Reshaping an antibody against an Arm DNA-binding domain

The target is an Arm DNA-binding domain-containing protein from an unclassified Mucilaginibacter, possibly just one domain of it. The site is a face of beta strands bearing aromatic side chains, bordered by lysine-rich loops.

Target sequence: MKTSQSFRVYFTIKSDKAKDGRAPLYAAVTVNKEKAFIALKQQISLSIWDFGKGAAKGTRDESRTVNAYLDEVRLSLGNCYKELLLKG

The binder is an antibody Fv, numbered sequentially along each chain: VH: EVQLVESGGGLVQPGGSLRLSCAASGFTFSDTSTHWVRQAPGKGLEWVARINPDSGNTNYADSVKGRFTISADTSKNTAYLQMNSLRAEDTAVYYCARERDDDYYSNMAYWGQGTLVTVSS VL: DIQMTQSPSSLSASVGDRVTITCRASQDIIFLLAWYQQKPGKAPKLLIYSADSLESGVPSRFSGSGSGTDFTLTISSLQPEDFATYYCQQGQGGTWTFGQGTKVEIK

Predicted complex (target, then binder):
Amino acid sequence: MKTSQSFRVYFTIKSDKAKDGRAPLYAAVTVNKEKAFIALKQQISLSIWDFGKGAAKGTRDESRTVNAYLDEVRLSLGNCYKELLLKG
Amino acid sequence: EVQLVESGGGLVQPGGSLRLSCAASGFTFSDTSTHWVRQAPGKGLEWVARINPDSGNTNYADSVKGRFTISADTSKNTAYLQMNSLRAEDTAVYYCARERDDDYYSNMAYWGQGTLVTVSS
Amino acid sequence: DIQMTQSPSSLSASVGDRVTITCRASQDIIFLLAWYQQKPGKAPKLLIYSADSLESGVPSRFSGSGSGTDFTLTISSLQPEDFATYYCQQGQGGTWTFGQGTKVEIK
């Protein structure tokens, strides 16, 4: 079991890899000082992305679908981390 | 060894045009961004433009949008900055810089030595 | 655009001093923050990437820390070759921005 206290998940898109106004989505995960990016295999419209919040902006159907997906990913990653702590 | 060599700087009058080149060696242009960064005399660094040669995606600082165009020719391992409608405030050393391959960190690991552009009457 | 604010703009220090430079982002950039060193007449040189990762060939007296919006570059024992200007930089959000720079001078 690790004694570490730090686990964070952020979402971002890589705008320099955008094609047709859509960019690949990633989860950036930190565990203490270790960092990793996980490709989520989704393409997100640049026009709806809020970089400061790490989420889609507004309440349109597309944005709500994206944000629901982000919620599912965050929950899944959090559960994996909790399971690893318990196996410790 | 990775090297970037800028060329094409010089003296130009306001309203004129100039094309800068960034020749690369020791690597091939790929799915990593190449940047132009400028530094006016006695001032700090200012990002100007970026191109990802695989996606074709470009972006520009607000101060140069509509006047500058970044491009790349992967067959020549060369990036270009076409500068039009030049102004006195565009006077600077222009650096070519490149991200490391497969790097998500959005930082510039390789730099050229710069080429001077002077815009003056 | 994400604004990067460095502090201080300049400082005077002696060889052997511990030097700390800060950088604040106007919005969360997670850990996507780099530090560069630039000497007069030379191109910038990457020192730190990912906020706290030391670039190959950079002396261990350089270190970085921070995440989110507040970041720090530390030189634990200043050497004569460390007198230079230091810049932070972010690339999240589709544009790249630098701090205004911090000049480290001999006292």

At the start, the heavy chain gathers around target Asp16 and Lys17, while the light chain covers target Tyr10, Lys35 and Phe51. Both reach target Phe37. All structures and binding effects here are computed predictions, not bench measurements. Each candidate builds on the current lead, initially this starting design.

Does light-chain G93Y make a stronger binder, a weaker one, or no difference? A weaker one, by prediction. The glycine only grazes target Ser15 and Phe51, and with tyrosine no reliable complex emerges. Perhaps this loop needs glycine's small size or flexibility.

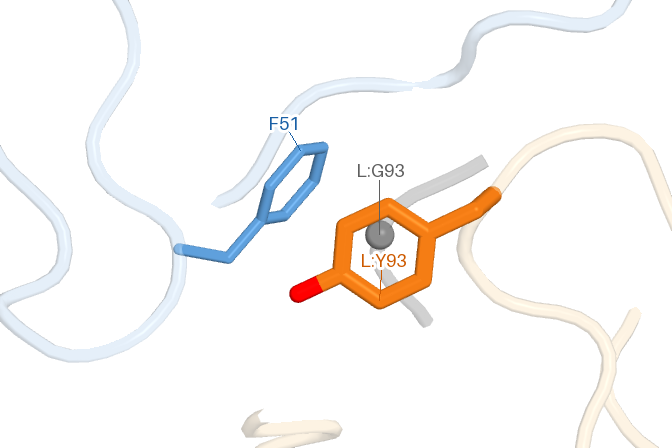
Light-chain G93Y, with the old residue in gray, the new in orange and target Phe51 in blue. The close-ups each come from a single predicted structure, whose polar contacts are dashed; the discussion ignores those that don't recur across predictions.

If we make heavy-chain Y105K and light-chain L32R, do we lose affinity? Yes, predicted affinity falls sharply. Both original residues rest against target Phe37, and the candidate has no clear placement. Charged side chains probably make poor substitutes in this hydrophobic patch.

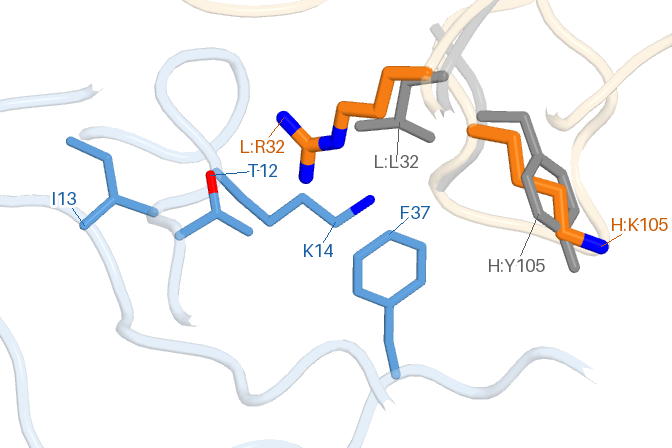
Light-chain L32R and heavy-chain Y105K with target Thr12, Lys14 and Phe37.

Assume light-chain I30N is introduced. Is binding predicted to drop? Yes, steeply. Isoleucine lies against target Tyr10, whereas asparagine leaves the docking uncertain. The two are similar in size, which suggests that the ring wants a nonpolar neighbor.

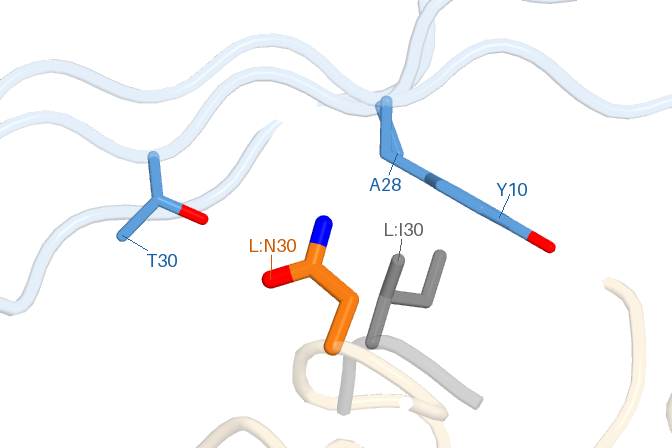
Light-chain I30N with target Tyr10, Ala28 and Thr30.

What do light-chain D28T and I30F mean for target engagement? Much weaker engagement is expected. The aspartate skims target Phe51 and Gly52, and the isoleucine meets target Tyr10. Without a dependable new structure, the contacts cannot say which substitution is responsible.

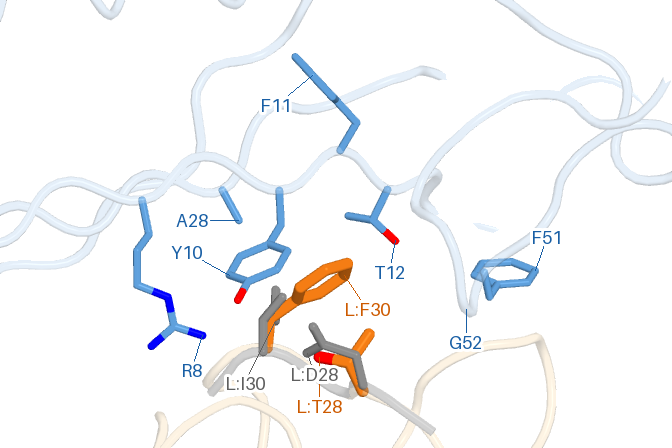
Light-chain I30F and D28T with target Arg8, Tyr10, Phe51 and Gly52.

Would heavy-chain S33E and N57S tighten or loosen the grip? Loosen it greatly, the prediction says, leaving no settled complex. The original serine hydrogen-bonds to target Asp16, and the asparagine leans on it. Glutamate may repel that aspartate, though it is not tried alone.

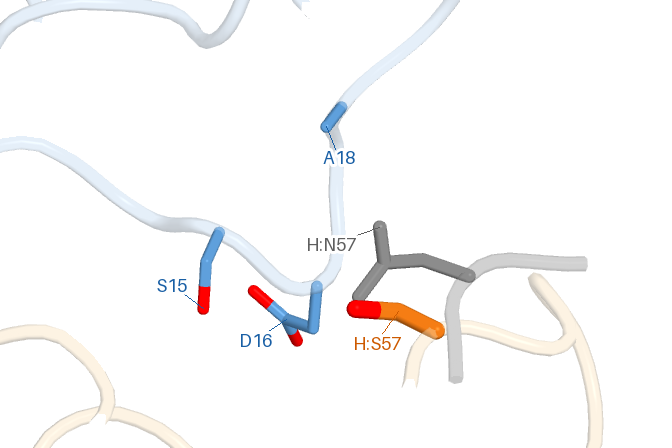
Heavy-chain N57S with target Ser15, Asp16 and Ala18.

Stronger, weaker or unchanged: where do heavy-chain D31E, D54Y and Y105R belong? Far weaker, as modelled. The original residues respectively form a salt bridge with target Lys17, brush target Lys19 and cover target Phe37. The new contacts are unresolved, but a charge beside that phenylalanine is again a suspect.

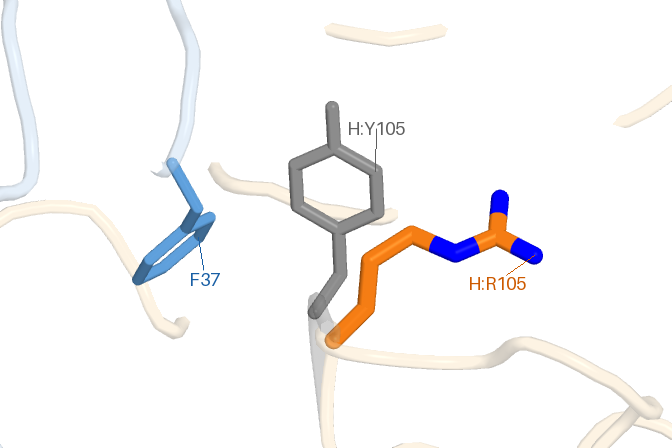
Heavy-chain Y105R with target Phe37.

Do heavy-chain S33W and S55G cost affinity? Yes, the computed loss is large. Both serines hydrogen-bond to target Asp16, the second through that residue's backbone. No convincing complex remains, possibly because tryptophan crowds the aspartate and glycine has no hydroxyl to offer.

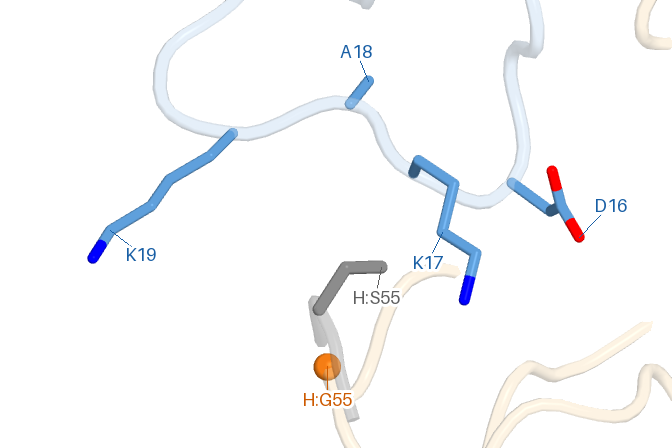
Heavy-chain S55G with target Asp16, Lys17 and Lys19.

Suppose we introduce light-chain G94D. Is binding predicted to drop? No, it is predicted to rise, and this becomes the current lead. Where glycine hardly reaches target Ser15, aspartate hydrogen-bonds to it and rests against target Phe51. Heavy-chain Arg50 also gains a hydrogen bond to that serine. A side chain here seems to fill unused space.

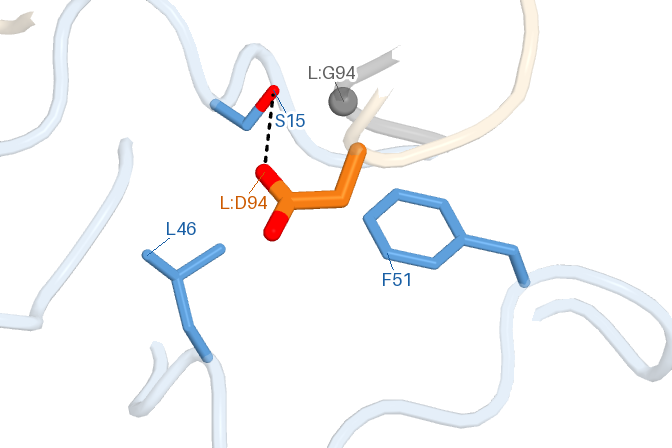
Light-chain G94D with target Ser15, Leu46 and Phe51.

How should engagement respond to heavy-chain S55T with light-chain I30F and L32W? It is expected to strengthen, and all three carry forward. Threonine keeps the hydrogen bond to the backbone of target Asp16. Phenylalanine reaches beyond target Tyr10 to Arg8, Ala28 and Thr30. Tryptophan replaces a leucine now scarcely touching target Phe37, and covers that ring plus target Tyr10, Thr12 and Ala28.

Elsewhere, light-chain Asp28 gains a salt bridge with target Arg8. Broader aromatic coverage of the strands plausibly helps, though no substitution is isolated. I30F also appears in the losing pair with D28T, so its company evidently matters.

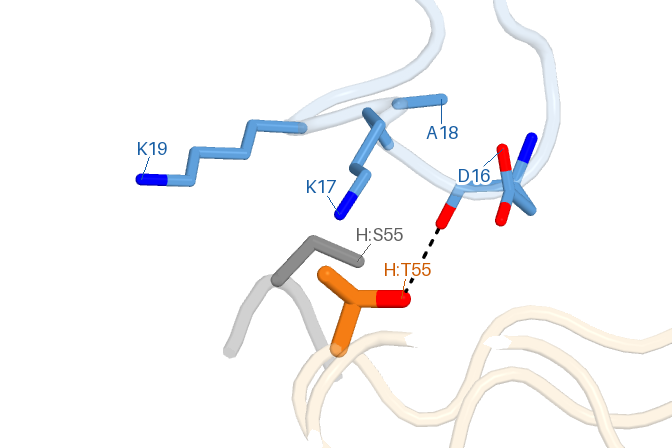
Heavy-chain S55T with target Asp16, Lys17 and Lys19.

Would light-chain F31Q tighten or loosen the hold? Loosen it considerably, by prediction. Phenylalanine sits against target Ala28, Thr30, Lys35 and Phe37, while glutamine makes only glancing contacts, and the salt bridge to target Arg8 disappears. A flexible polar side chain apparently cannot replace the ring's broad surface.

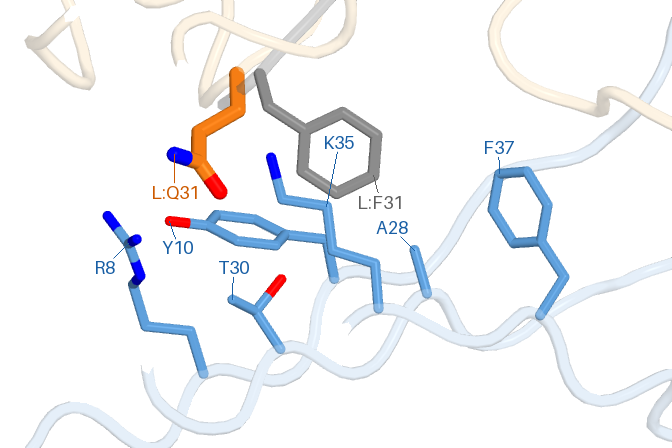
Light-chain F31Q with target Ala28, Thr30, Lys35 and Phe37.

Is a binder with heavy-chain D103N and light-chain S50N and D94G stronger, weaker or the same? Much weaker, as computed, with no trustworthy placement. In the current lead, heavy-chain Asp103 grazes target Lys14, light-chain Ser50 meets target Lys35, and light-chain Asp94 now only skims target Ser15 and Phe51. Undoing the earlier gain at that last position may contribute.

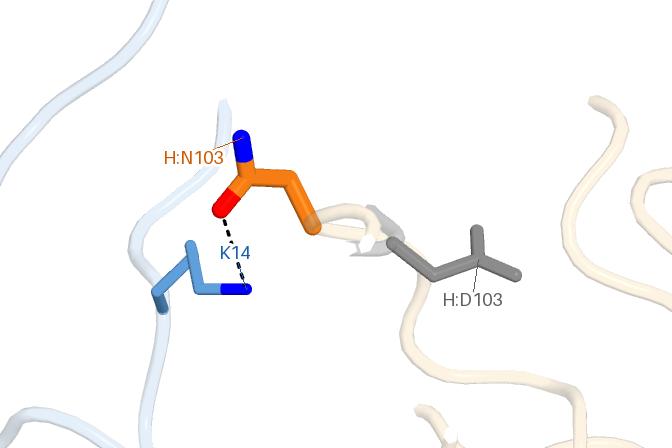
Heavy-chain D103N with target Lys14.

If we make heavy-chain D103E and light-chain G93K, is affinity lost? Yes, predicted affinity falls a long way. Glutamate stays as marginal as aspartate near target Lys14, and lysine actually makes more contact with target Phe51 than glycine does. However, heavy-chain Arg50 and Asn52 lose hydrogen bonds to target Ser15 and Asp16 respectively, and heavy-chain Glu99 approaches that like-charged aspartate. These indirect costs may outweigh the added contact.

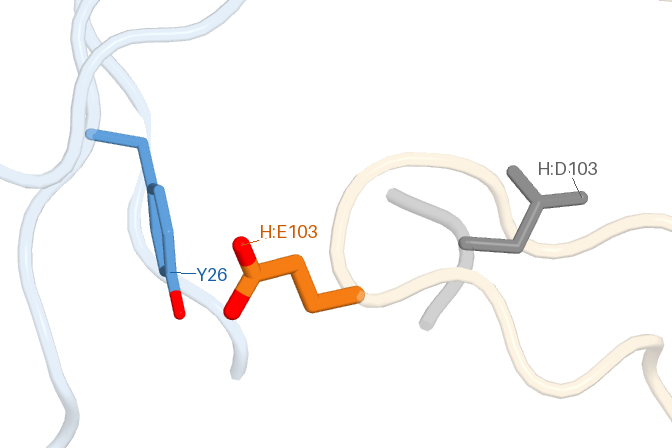
Heavy-chain D103E with target Tyr26, the old binder laid onto the new pose.

Assume heavy-chain N52Y and light-chain S53N go in. Does predicted binding drop? No, it rises, and both join the current lead. Tyrosine gives up hydrogen bonds to target Asp16 and lies against it and Lys17. The light-chain asparagine turns a faint touch on target Lys35 into a hydrogen bond and adds another to the backbone of target Lys33. Together these seem to outweigh lost salt bridges to target Lys17 and Arg8.

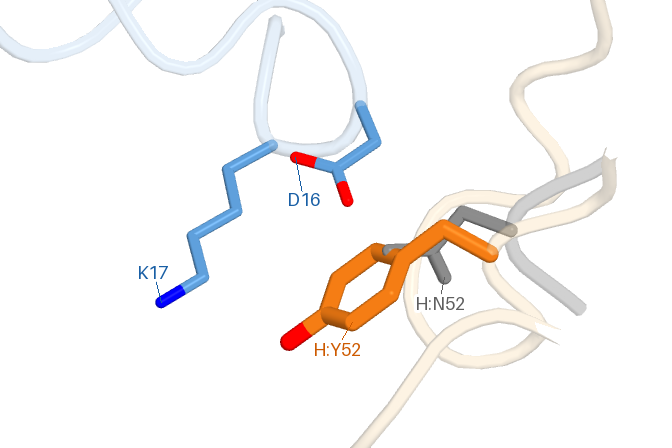
Heavy-chain N52Y with target Asp16 and Lys17.

What follows for engagement from heavy-chain Y52L with light-chain G91N and Q92F? It is expected to weaken greatly, with no clear docking. The substitutions remove the ring against target Asp16 and Lys17, enlarge a glycine with no steady target contact, and delete the amide that hydrogen-bonds to the backbone of target Phe51. Any could matter.

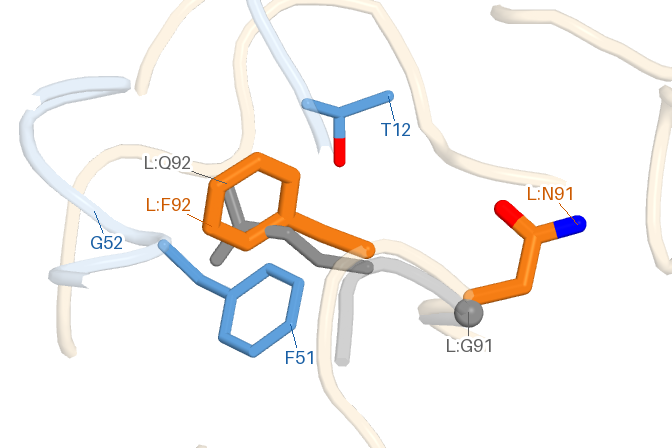
Light-chain Q92F and G91N, laid onto the earlier pose, with target Thr12, Phe51 and Gly52.

Would heavy-chain Y105L and light-chain D94L tighten or loosen the grip? Tighten it, by prediction, and both are kept. The heavy-chain leucine preserves tyrosine's contact with target Phe37, which light-chain Trp32 also regains. The light-chain leucine trades a hydrogen bond to target Ser15 for contact with target Phe51. Nonpolar surface appears sufficient at both positions.

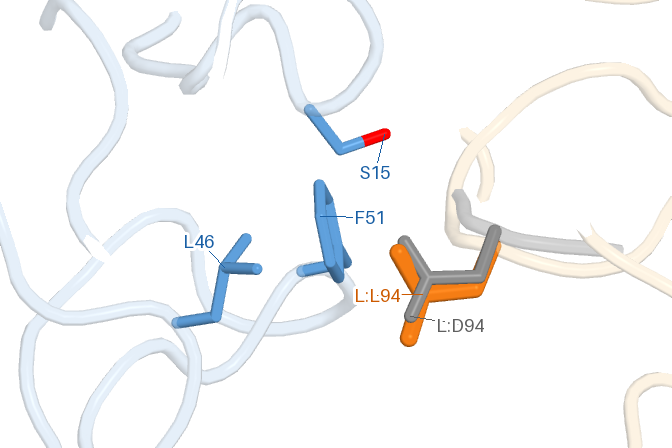
Light-chain D94L with target Ser15, Leu46 and Phe51.

Do heavy-chain T55W and D102Y sort as stronger, weaker or unchanged? Far weaker, as modelled, without a credible complex. Threonine hydrogen-bonds to the backbone of target Asp16, while the replaced aspartate has no lasting target contact. Swapping a small hydroxyl-bearing residue for bulky tryptophan looks the likelier cause.

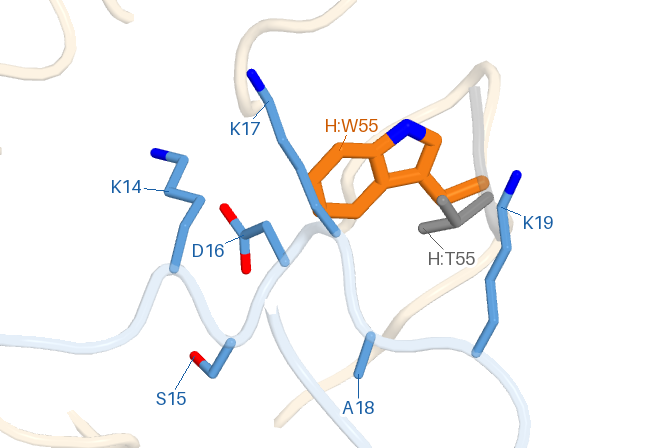
Heavy-chain T55W, laid onto the earlier pose, with target Asp16, Lys17 and Lys19.

Do we lose affinity with heavy-chain S33I and light-chain Q92F and G93S? Yes, the predicted fall is steep, and the placement uncertain. Isoleucine cannot reproduce serine's hydrogen bond to target Asp16, nor phenylalanine the glutamine's bond to the backbone of target Phe51. Losing the glycine that grazes target Phe51 may add strain.

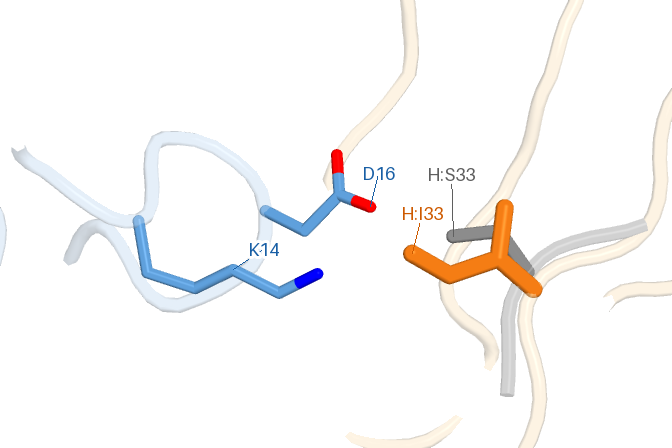
Heavy-chain S33I, laid onto the earlier pose, with target Lys14 and Asp16.

Suppose heavy-chain Y104F arrives with light-chain F31L and G93R. Is binding predicted to drop? Yes, sharply, and the new contacts are unresolved. The candidate loses the tyrosine hydroxyl, the likely source of a hydrogen bond to target Tyr26, along with the ring spanning the strands and the glycine near target Phe51. Their effects cannot be separated.

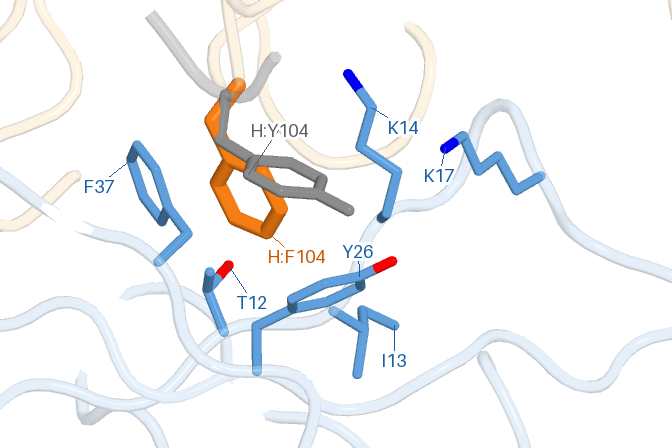
Heavy-chain Y104F with target Lys14, Tyr26 and Phe37.

The best design carries heavy-chain N52Y, S55T and Y105L with light-chain I30F, L32W, S53N and G94L. It is predicted to bind far better than the start, with a confidently modelled interface.

Final sequence: VH: EVQLVESGGGLVQPGGSLRLSCAASGFTFSDTSTHWVRQAPGKGLEWVARIYPDTGNTNYADSVKGRFTISADTSKNTAYLQMNSLRAEDTAVYYCARERDDDYLSNMAYWGQGTLVTVSS VL: DIQMTQSPSSLSASVGDRVTITCRASQDIFFWLAWYQQKPGKAPKLLIYSADNLESGVPSRFSGSGSGTDFTLTISSLQPEDFATYYCQQGQGLTWTFGQGTKVEIK

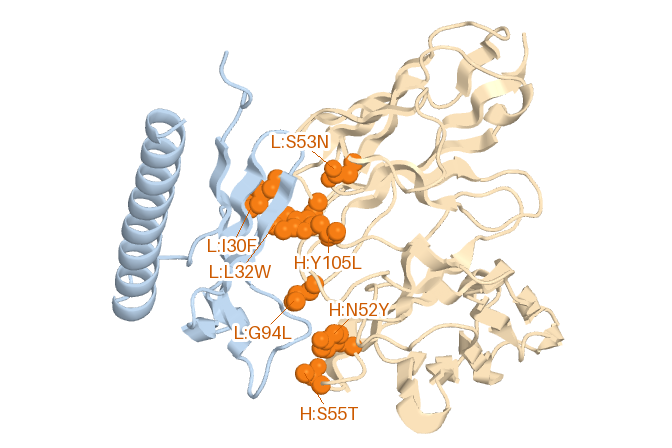
The final complex, with the target pale blue, the binder pale orange and side chains that differ from the start as orange spheres.

The predictions favor hydrophobic cover over the target's strands. Light-chain Phe30, Phe31 and Trp32 span the patch from target Tyr10 to Phe37, and heavy-chain Tyr104 and Leu105 add to the cover on that phenylalanine. Single substitutions give the clearest warning, against polar amides at light-chain positions 30 and 31. Candidates with positive charges at light-chain 32 or heavy-chain 105 also fare badly.

Around target Asp16, they favor small hydroxyl-bearing residues at heavy-chain 33 and 55, supported by heavy-chain Arg50, Tyr52 and Asn57. Target Lys35 pairs with light-chain Asp52 and Asn53, while target Phe51 takes a backbone hydrogen bond from light-chain Gln92 and nonpolar contact from light-chain Leu94. The predictions argue against replacing light-chain Gly93 and, on evidence from combined substitutions only, against phenylalanine at light-chain 92, an acid at heavy-chain 33, or bulk at heavy-chain 33 and 55.